The target was the thiosulfate sulfurtransferase GlpE from Nitrospirota.

Target sequence: MLTASLFVAIALSVPSPAVAQTFPPSVTQKIRAAQKEVKTIGLEEYRKVVESPGEALIIDVREPQEFAAGHVPGAVNIPRGLVEFQIWKQVGFPAEPDTNRPVYLQCQNGNRASLAAQSLAELGFTNTTAVVMHFEEWQQAGHPLVK

Starting minibinder sequence: SKKKEIKAYRLILEYAVTSLKQDFGKGSSHDHFMKLLKTLEEAKKFFKRGAKKYPNNPEMQQIYKEFLEEYKELKKLFEKQAKEAKKQQ

Computed backbone of the complex, before any changes:
């Protein structure tokens, strides 16, 4: 008869469930501070945005190899380290940039996205949202994905 | 805010100059260089509007001055290459 102790042992052998990555406290504090400064949404709200983006700009701030391996439909790839420099073309430069345009920033787990959203807010973007989710859960749920 | 907007102008200057220089090397046709010249002129109008919006702000005036220095060199380069590319058509 399978017992509760057997299920516990099997659960302990499951490879890396979506457990938050452990960082030094100073890094975790910086990410949490950024998240307090910007709007955040989870997987379910992001799914609705991806399915009906309207005027929203969806920015994937992962590295190009991560993006090429699979990304949400309609996303533009701007690596986190370039976002403050490359966002201007996406919002209309050399015409007048529209810094009020809704912008969703997405990465693998929300950390890079939170820092990017805060940085754009510091530059006068008024409608930035960090997507806080584990991208593996998006994939496991079978949500739209393109290569 | 004025402080955020002027900081944005500084970053846009870096983006504009870097991207024009990078795009210069990505093609060799007359049309390629004419598109670069169009973008360069549009960028000039953008920075001129910033300088007019903040006429007494030293940083914004410096941003426009730095752009004009790059503009003069890039315009000369792009016009020379556009002429050369047209001869080869």
């Amino acid at each position: 008869m399978l017992t509760a102790s057997l299920f516990v042992a099997i659960a302990l052998s499951v490879p890396s469930p979506a457990v938050a990555q452990t960082f030094p406290p100073s890094v975790t504090q910086k990410i949490r501070a950024a998240q307090k400064e910007v709007k955040t949404i989870g997987l379910e709200e992001y799914r609705k945005v991806v399915e009906s983006p309207g005027e929203a700009l969806i920015i994937d701030v992962r590295e190009p190899q991560e993006f090429a391996a699979g990304h949400v439909p309609g996303a533009v790839n701007i690596p986190r380290g370039l976002v403050e420099f490359q966002i201007w073309k996406q919002v209309g430069f050399p015409a007048e940039p529209d810094t009020n345009r809704p912008v969703y920033l997405q990465c693998q787990n929300g950390n890079r996205a939170s820092l990017a959203a805060q940085s754009l807010a510091e530059l006068g973007f008024t409608n930035t949202t960090a997507v806080v989710m584990h991208f593996e859960e998006w994939q496991q749920a079978g949500h739209p994905l393109v290569k | 805010s004025k402080k955020k907007e002027i900081k944005a102008y500084r970053l846009i200057l870096e983006y504009a100059v870097t991207s024009l220089k990078q795009d210069f090397g990505k093609g060799s046709s007359h049309d390629h260089f004419m598109k670069l010249l169009k973008t360069l002129e549009e960028a000039k109008k953008f920075f001129k509007r910033g300088a007019k919006k903040y006429p007494n702000n030293p940083e914004m005036q410096q941003i426009y001055k730095e752009f004009l220095e790059e503009y003069k060199e890039l315009k000369k380069l792009f016009e020379k290459q556009a002429k050369e590319a047209k001869k080869q058509q």

All structures and binding effects here are model predictions, and experiments might show otherwise.

In step 1, changing the binder's I to L at position 12 seemed to diminish predicted affinity sharply. On the first helix, I12 had rested against the target's W88 and F93. With leucine, the model could not place the binder reliably. The two residues differ only in branching, so shape may have mattered here. The starting design remained the template, the best design so far and the basis for further edits.

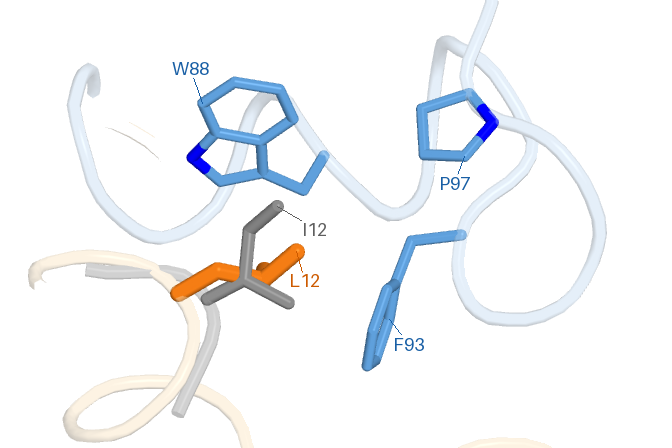
I to L at position 12 near the target's W88, F93 and P97, with the old side chain gray, the new one orange and target residues blue. Only one of the repeated predictions is pictured each time, with dashes for its possible hydrogen bonds; the discussion ignores those that don't recur across predictions.

Step 2 combined K to L at position 4, Y to M at 15 and F to Y at 46. The effect on predicted binding was highly detrimental. K4 had touched the target's E122, L123 and G124, Y15 its F85, Q86, W88, K89 and F93, and F46 its F93 and P97. No dependable pose emerged. Losing the broad ring of Y15 was a plausible cause, though not an isolated one.

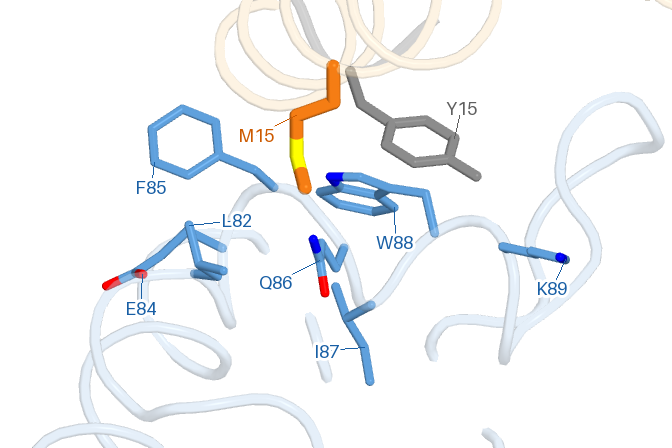
Y to M at position 15, overlaid on the earlier pose near target residues F85, Q86, W88 and K89.

In step 3, I to V at position 12, A to D at 16 and F to L at 47 severely compromised predicted affinity, leaving the pose uncertain. All the original residues had touched the target's F93. Shrinking side chains and setting a charge beside that ring could each have hurt. The template stayed.

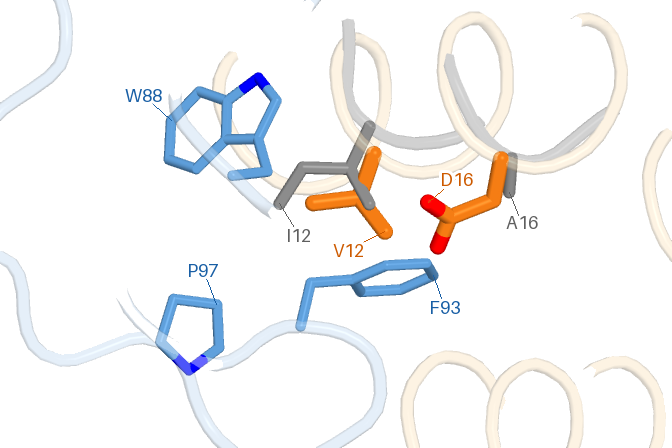
I to V at position 12 and A to D at 16, overlaid on the earlier pose near target residues W88 and F93.

Step 4 made I to A at position 12, E to Y at 42 and F to I at 46, with a strongly negative effect on computed binding. On the second helix, E42 had lain against the target's P94. The variant had no trustworthy pose, perhaps because smaller residues at 12 and 46 together left the target's F93 poorly covered.

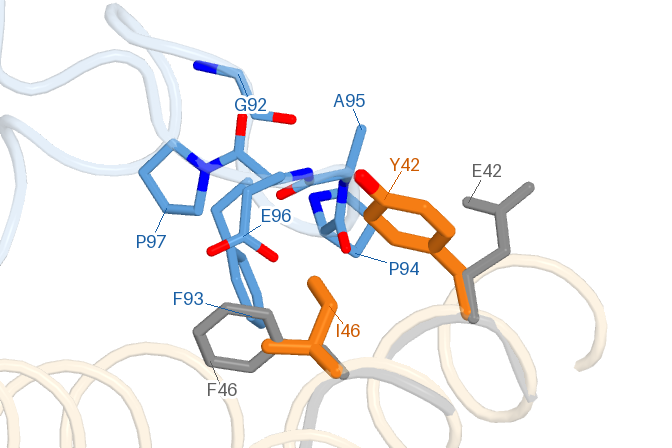
F to I at position 46 and E to Y at 42, overlaid on the earlier pose near target residues F93 to P97.

In step 5, K to Y at position 4, I to V at 12 and F to I at 46 seemed to lower predicted affinity greatly. The edits removed a positive charge near the target's E122 and trimmed side chains facing its F93. Without a credible pose, their effects could not be separated, and the template was unchanged.

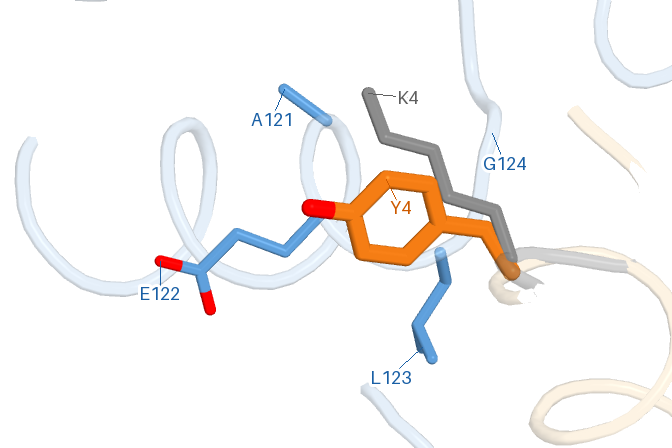
K to Y at position 4, overlaid on the earlier pose near target residues A121 to G124.

Step 6 joined L to F at position 11, I to L at 12 and F to I at 46. The effect on predicted binding was highly favorable, and this design became the template. F11 kept leucine's contacts with the target's F85 and L123 and added E84. L12 still met W88 and F93, while I46 held F93 but gave up P97. Elsewhere, the binder's A8 reached the target's L123, T39 reached P94, and A43 took up contact with F93 as F47 lost it.

The larger ring at 11 may have seated the helix better, but no edit could take sole credit. L12 had fared badly alone, and I46 in other combinations, so their value apparently depended on their neighbors.

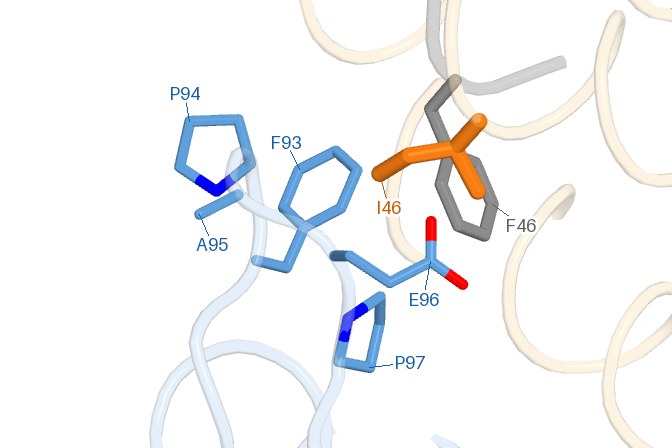
F to I at position 46, near target residues F93 to P97.

In step 7, the E to Q mutation at position 42 essentially spared predicted affinity. Glutamine lay against the target's P94 just as glutamate had, suggesting that this contact did not need the charge. The template kept E42.

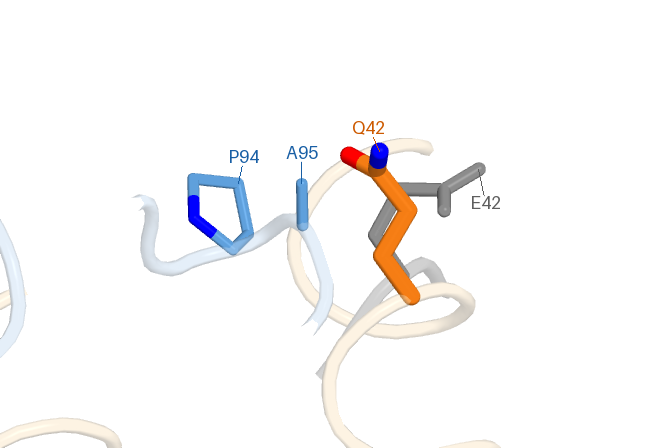
E to Q at position 42, near target residues P94 and A95.

Step 8 made F to L at position 11, A to F at 16 and E to W at 42, and the effect on modelled binding was very negative. No reliable pose was found. The edits removed the ring that met the target's E84, F85 and L123, and added bulk that may have crowded its F93 and P94. None was kept.

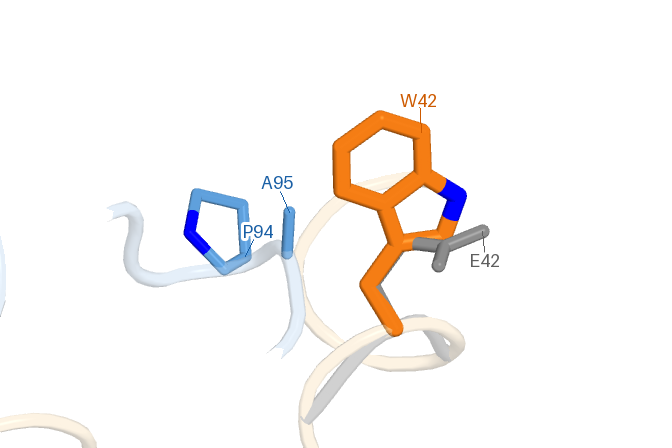
E to W at position 42, overlaid on the earlier pose near target residues P94 and A95.

In step 9, K to E at position 2, F to K at 11 and I to F at 46 seemed to diminish predicted affinity steeply, and the binder's placement became doubtful. K2 had made no lasting target contact, whereas I46 had touched the target's F93. A charged lysine at 11 probably suited the nonpolar F85 and L123 poorly. The template stood.

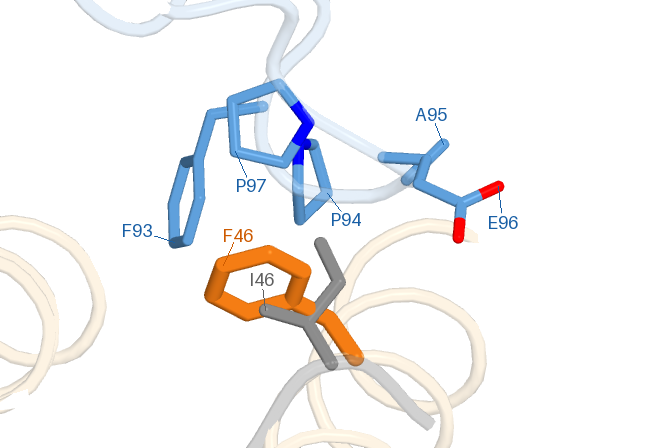
I to F at position 46, near target residues F93 to P97.

In step 10, the effect of Y to K at position 9 on predicted binding was favorable, and the variant became the template. Y9 had no consistent target contact, and K9 only grazed the target's E96, while the binder's K4 lost touch with L123. Attraction between opposite charges may have helped, but the contacts did not really explain the gain.

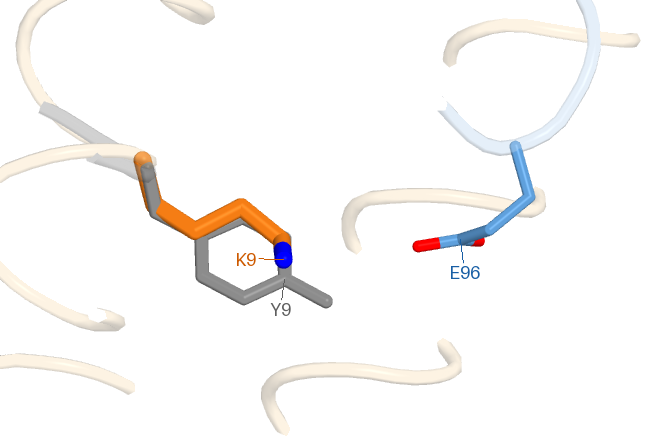
Y to K at position 9, near the target's E96.

In step 11, K to G at position 4, T to I at 39 and I to A at 46 badly compromised predicted affinity and left no convincing pose. In the template, K4 met the target's E122 and G124, T39 its P94, and I46 its F93, P94 and E96. Alanine was probably too short to span that loop, and glycine can destabilize a helix.

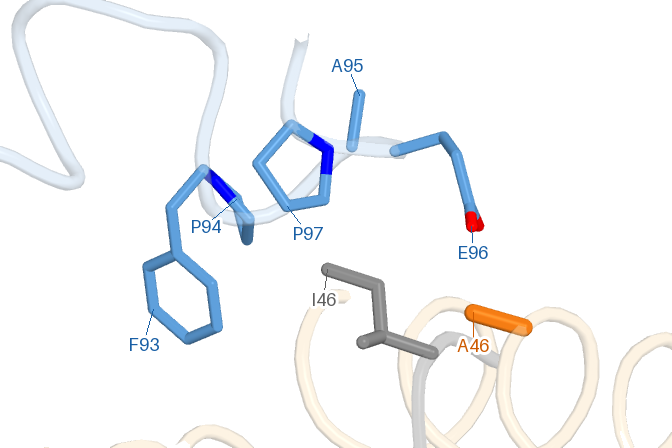
I to A at position 46, near target residues F93 to P97.

Step 12 changed F to M at position 11, with a strongly negative effect on computed binding. F11 had nestled among the target's E84, F85, W88 and L123, and with methionine the pose became unreliable. Since both residues are hydrophobic, this lone edit suggested that the site favored a broad, rigid ring. F11 stayed.

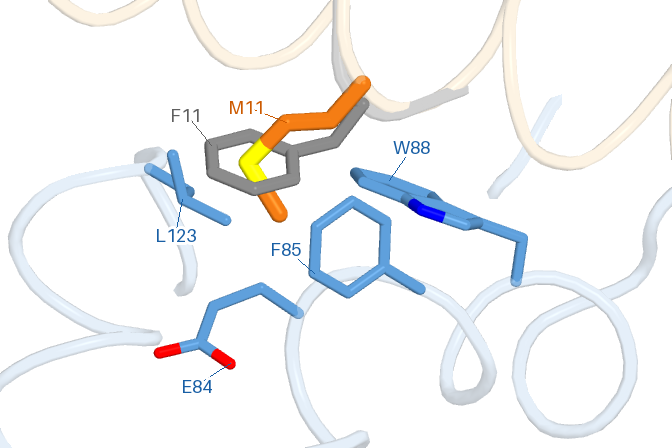
F to M at position 11, overlaid on the earlier pose near target residues E84, F85, W88 and L123.

In step 13, K to I at position 7, K to S at 9 and I to Q at 46 seemed to weaken predicted affinity greatly. I7 still touched the target's L123 but lacked lysine's salt bridge to E122. S9 lost the faint contact with E96, and the binder's R49 lost its salt bridge to that residue. Q46 touched the target's F93, A95 and E96 and hydrogen bonded to the P94 backbone, while the binder's K4 bonded to the A121 backbone. These new bonds apparently could not offset the lost charge pairs, and the template was retained.

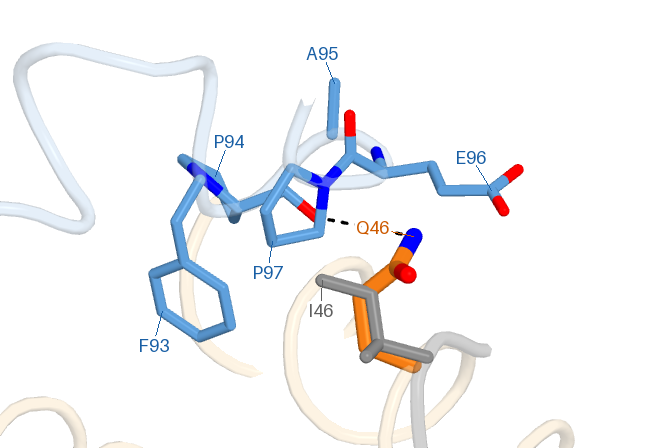
I to Q at position 46, near target residues F93 to P97.

Step 14 made K to Y at position 4, A to Y at 8 and I to Y at 46. The effect on predicted binding was highly detrimental, and the pose shifted. Y4 had no stable contact, and Y46 exchanged the target's P94 and E96 for P97. Y8 left W88 for E84 and F85, while the binder's F11 lost E84 and W88 and its K7 lost L123, as though the new ring had displaced them. Fresh contacts from the binder's S19, T39 and E42 to the target's P94 or A95 did not rescue the design.

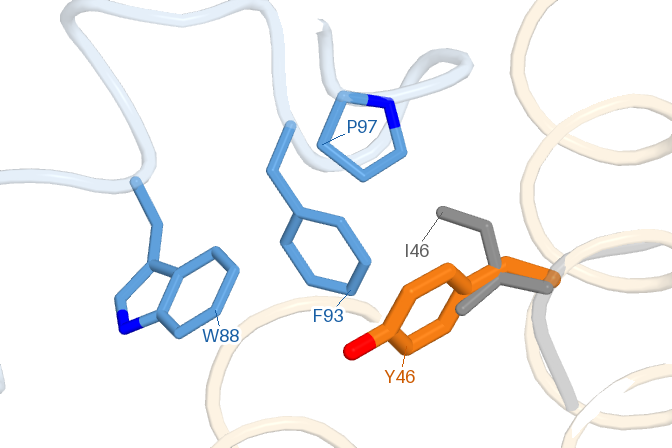
I to Y at position 46 near target residues W88, F93 and P97, with the old binder overlaid on the new pose.

In step 15, the Y to K mutation at position 15 severely compromised predicted affinity, and no pose could be trusted. Y15 had spread across the target's F85, Q86, W88 and F93. A thin, charged chain probably could not cover this aromatic surface, a reading that also fitted the methionine in step 2. The template kept Y15.

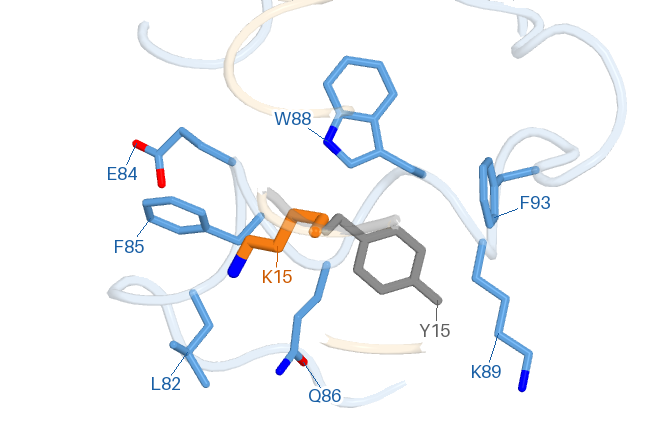
Y to K at position 15, overlaid on the earlier pose near target residues F85, Q86, W88 and F93.

Step 16 combined K to L at position 7, F to I at 11 and I to F at 46, with a very negative effect on modelled binding. L7 kept the target's L123 but could not pair with E122, I11 fell short of W88, and F46 traded P94 and E96 for P97. The binder's K4 gained a hydrogen bond to the target's A121 backbone but lost G124, while Y15 lost Q86 and A43 lost F93. The fit seemed to loosen along both helices, and the edits were dropped.

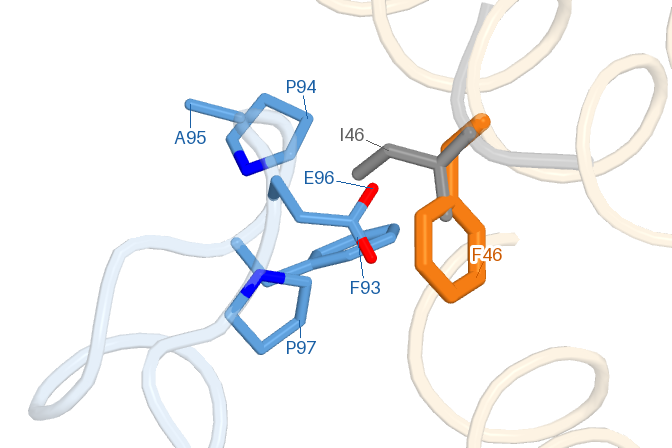
I to F at position 46, near target residues F93 to P97.

In step 17, A to L at position 8, E to S at 14 and E to K at 42 seemed to reduce predicted affinity drastically, with no secure pose. A8 had sat against the target's W88 and L123, E14 against F85 and E42 against P94. As with tyrosine, position 8 may have lacked room for leucine, though neither was tested alone.

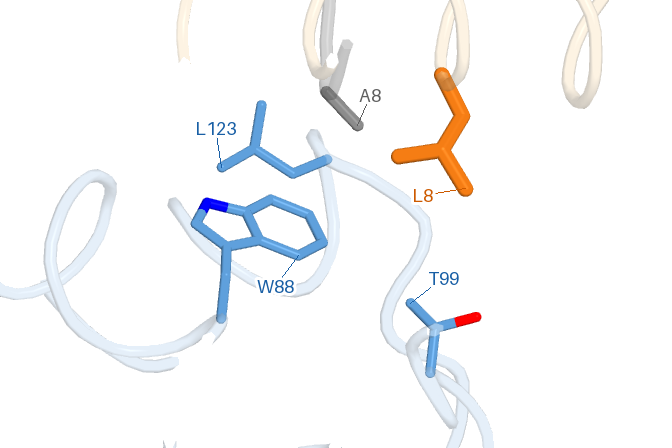
A to L at position 8, near target residues W88, T99 and L123.

The best design overall came from step 10 and carried K9, F11, L12 and I46. It was predicted to bind far better than the start, with a confidently modelled interface.

Final sequence: SKKKEIKAKRFLLEYAVTSLKQDFGKGSSHDHFMKLLKTLEEAKKIFKRGAKKYPNNPEMQQIYKEFLEEYKELKKLFEKQAKEAKKQQ

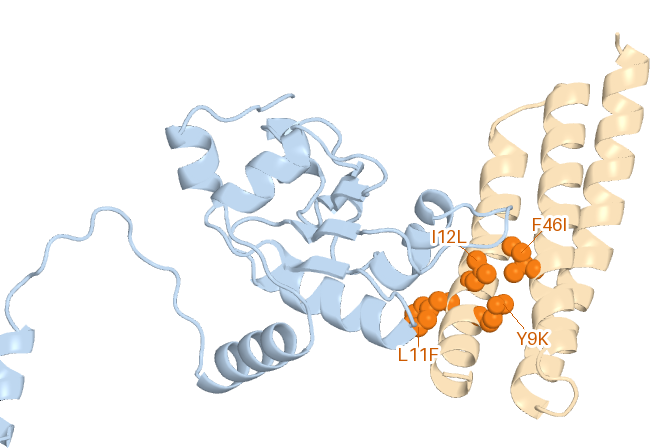
The final complex, with the target pale blue, the binder pale orange and side chains that differ from the start as orange spheres.

The predictions favored a binder that covered the target's F85, W88, F93 and L123 with closely fitted side chains. Single edits gave the clearest support to aromatic rings at binder positions 11 and 15, and to lysine over tyrosine at 9. L12 and I46 supplied nonpolar packing around the target's F93, but were favored only together with F11. Small alanines at 8, 16 and 43 lay close against the target. At the edges, the binder's K7 and R49 paired with the target's E122 and E96, while position 42 accepted glutamate or glutamine.

The predictions argued against replacing the rings at 11 and 15 with flexible or charged chains. Less certainly, because those edits came in groups, they also disfavored bulk at 8 or 16, residues smaller than leucine at 12, and the loss of positive charge at 4 or 7.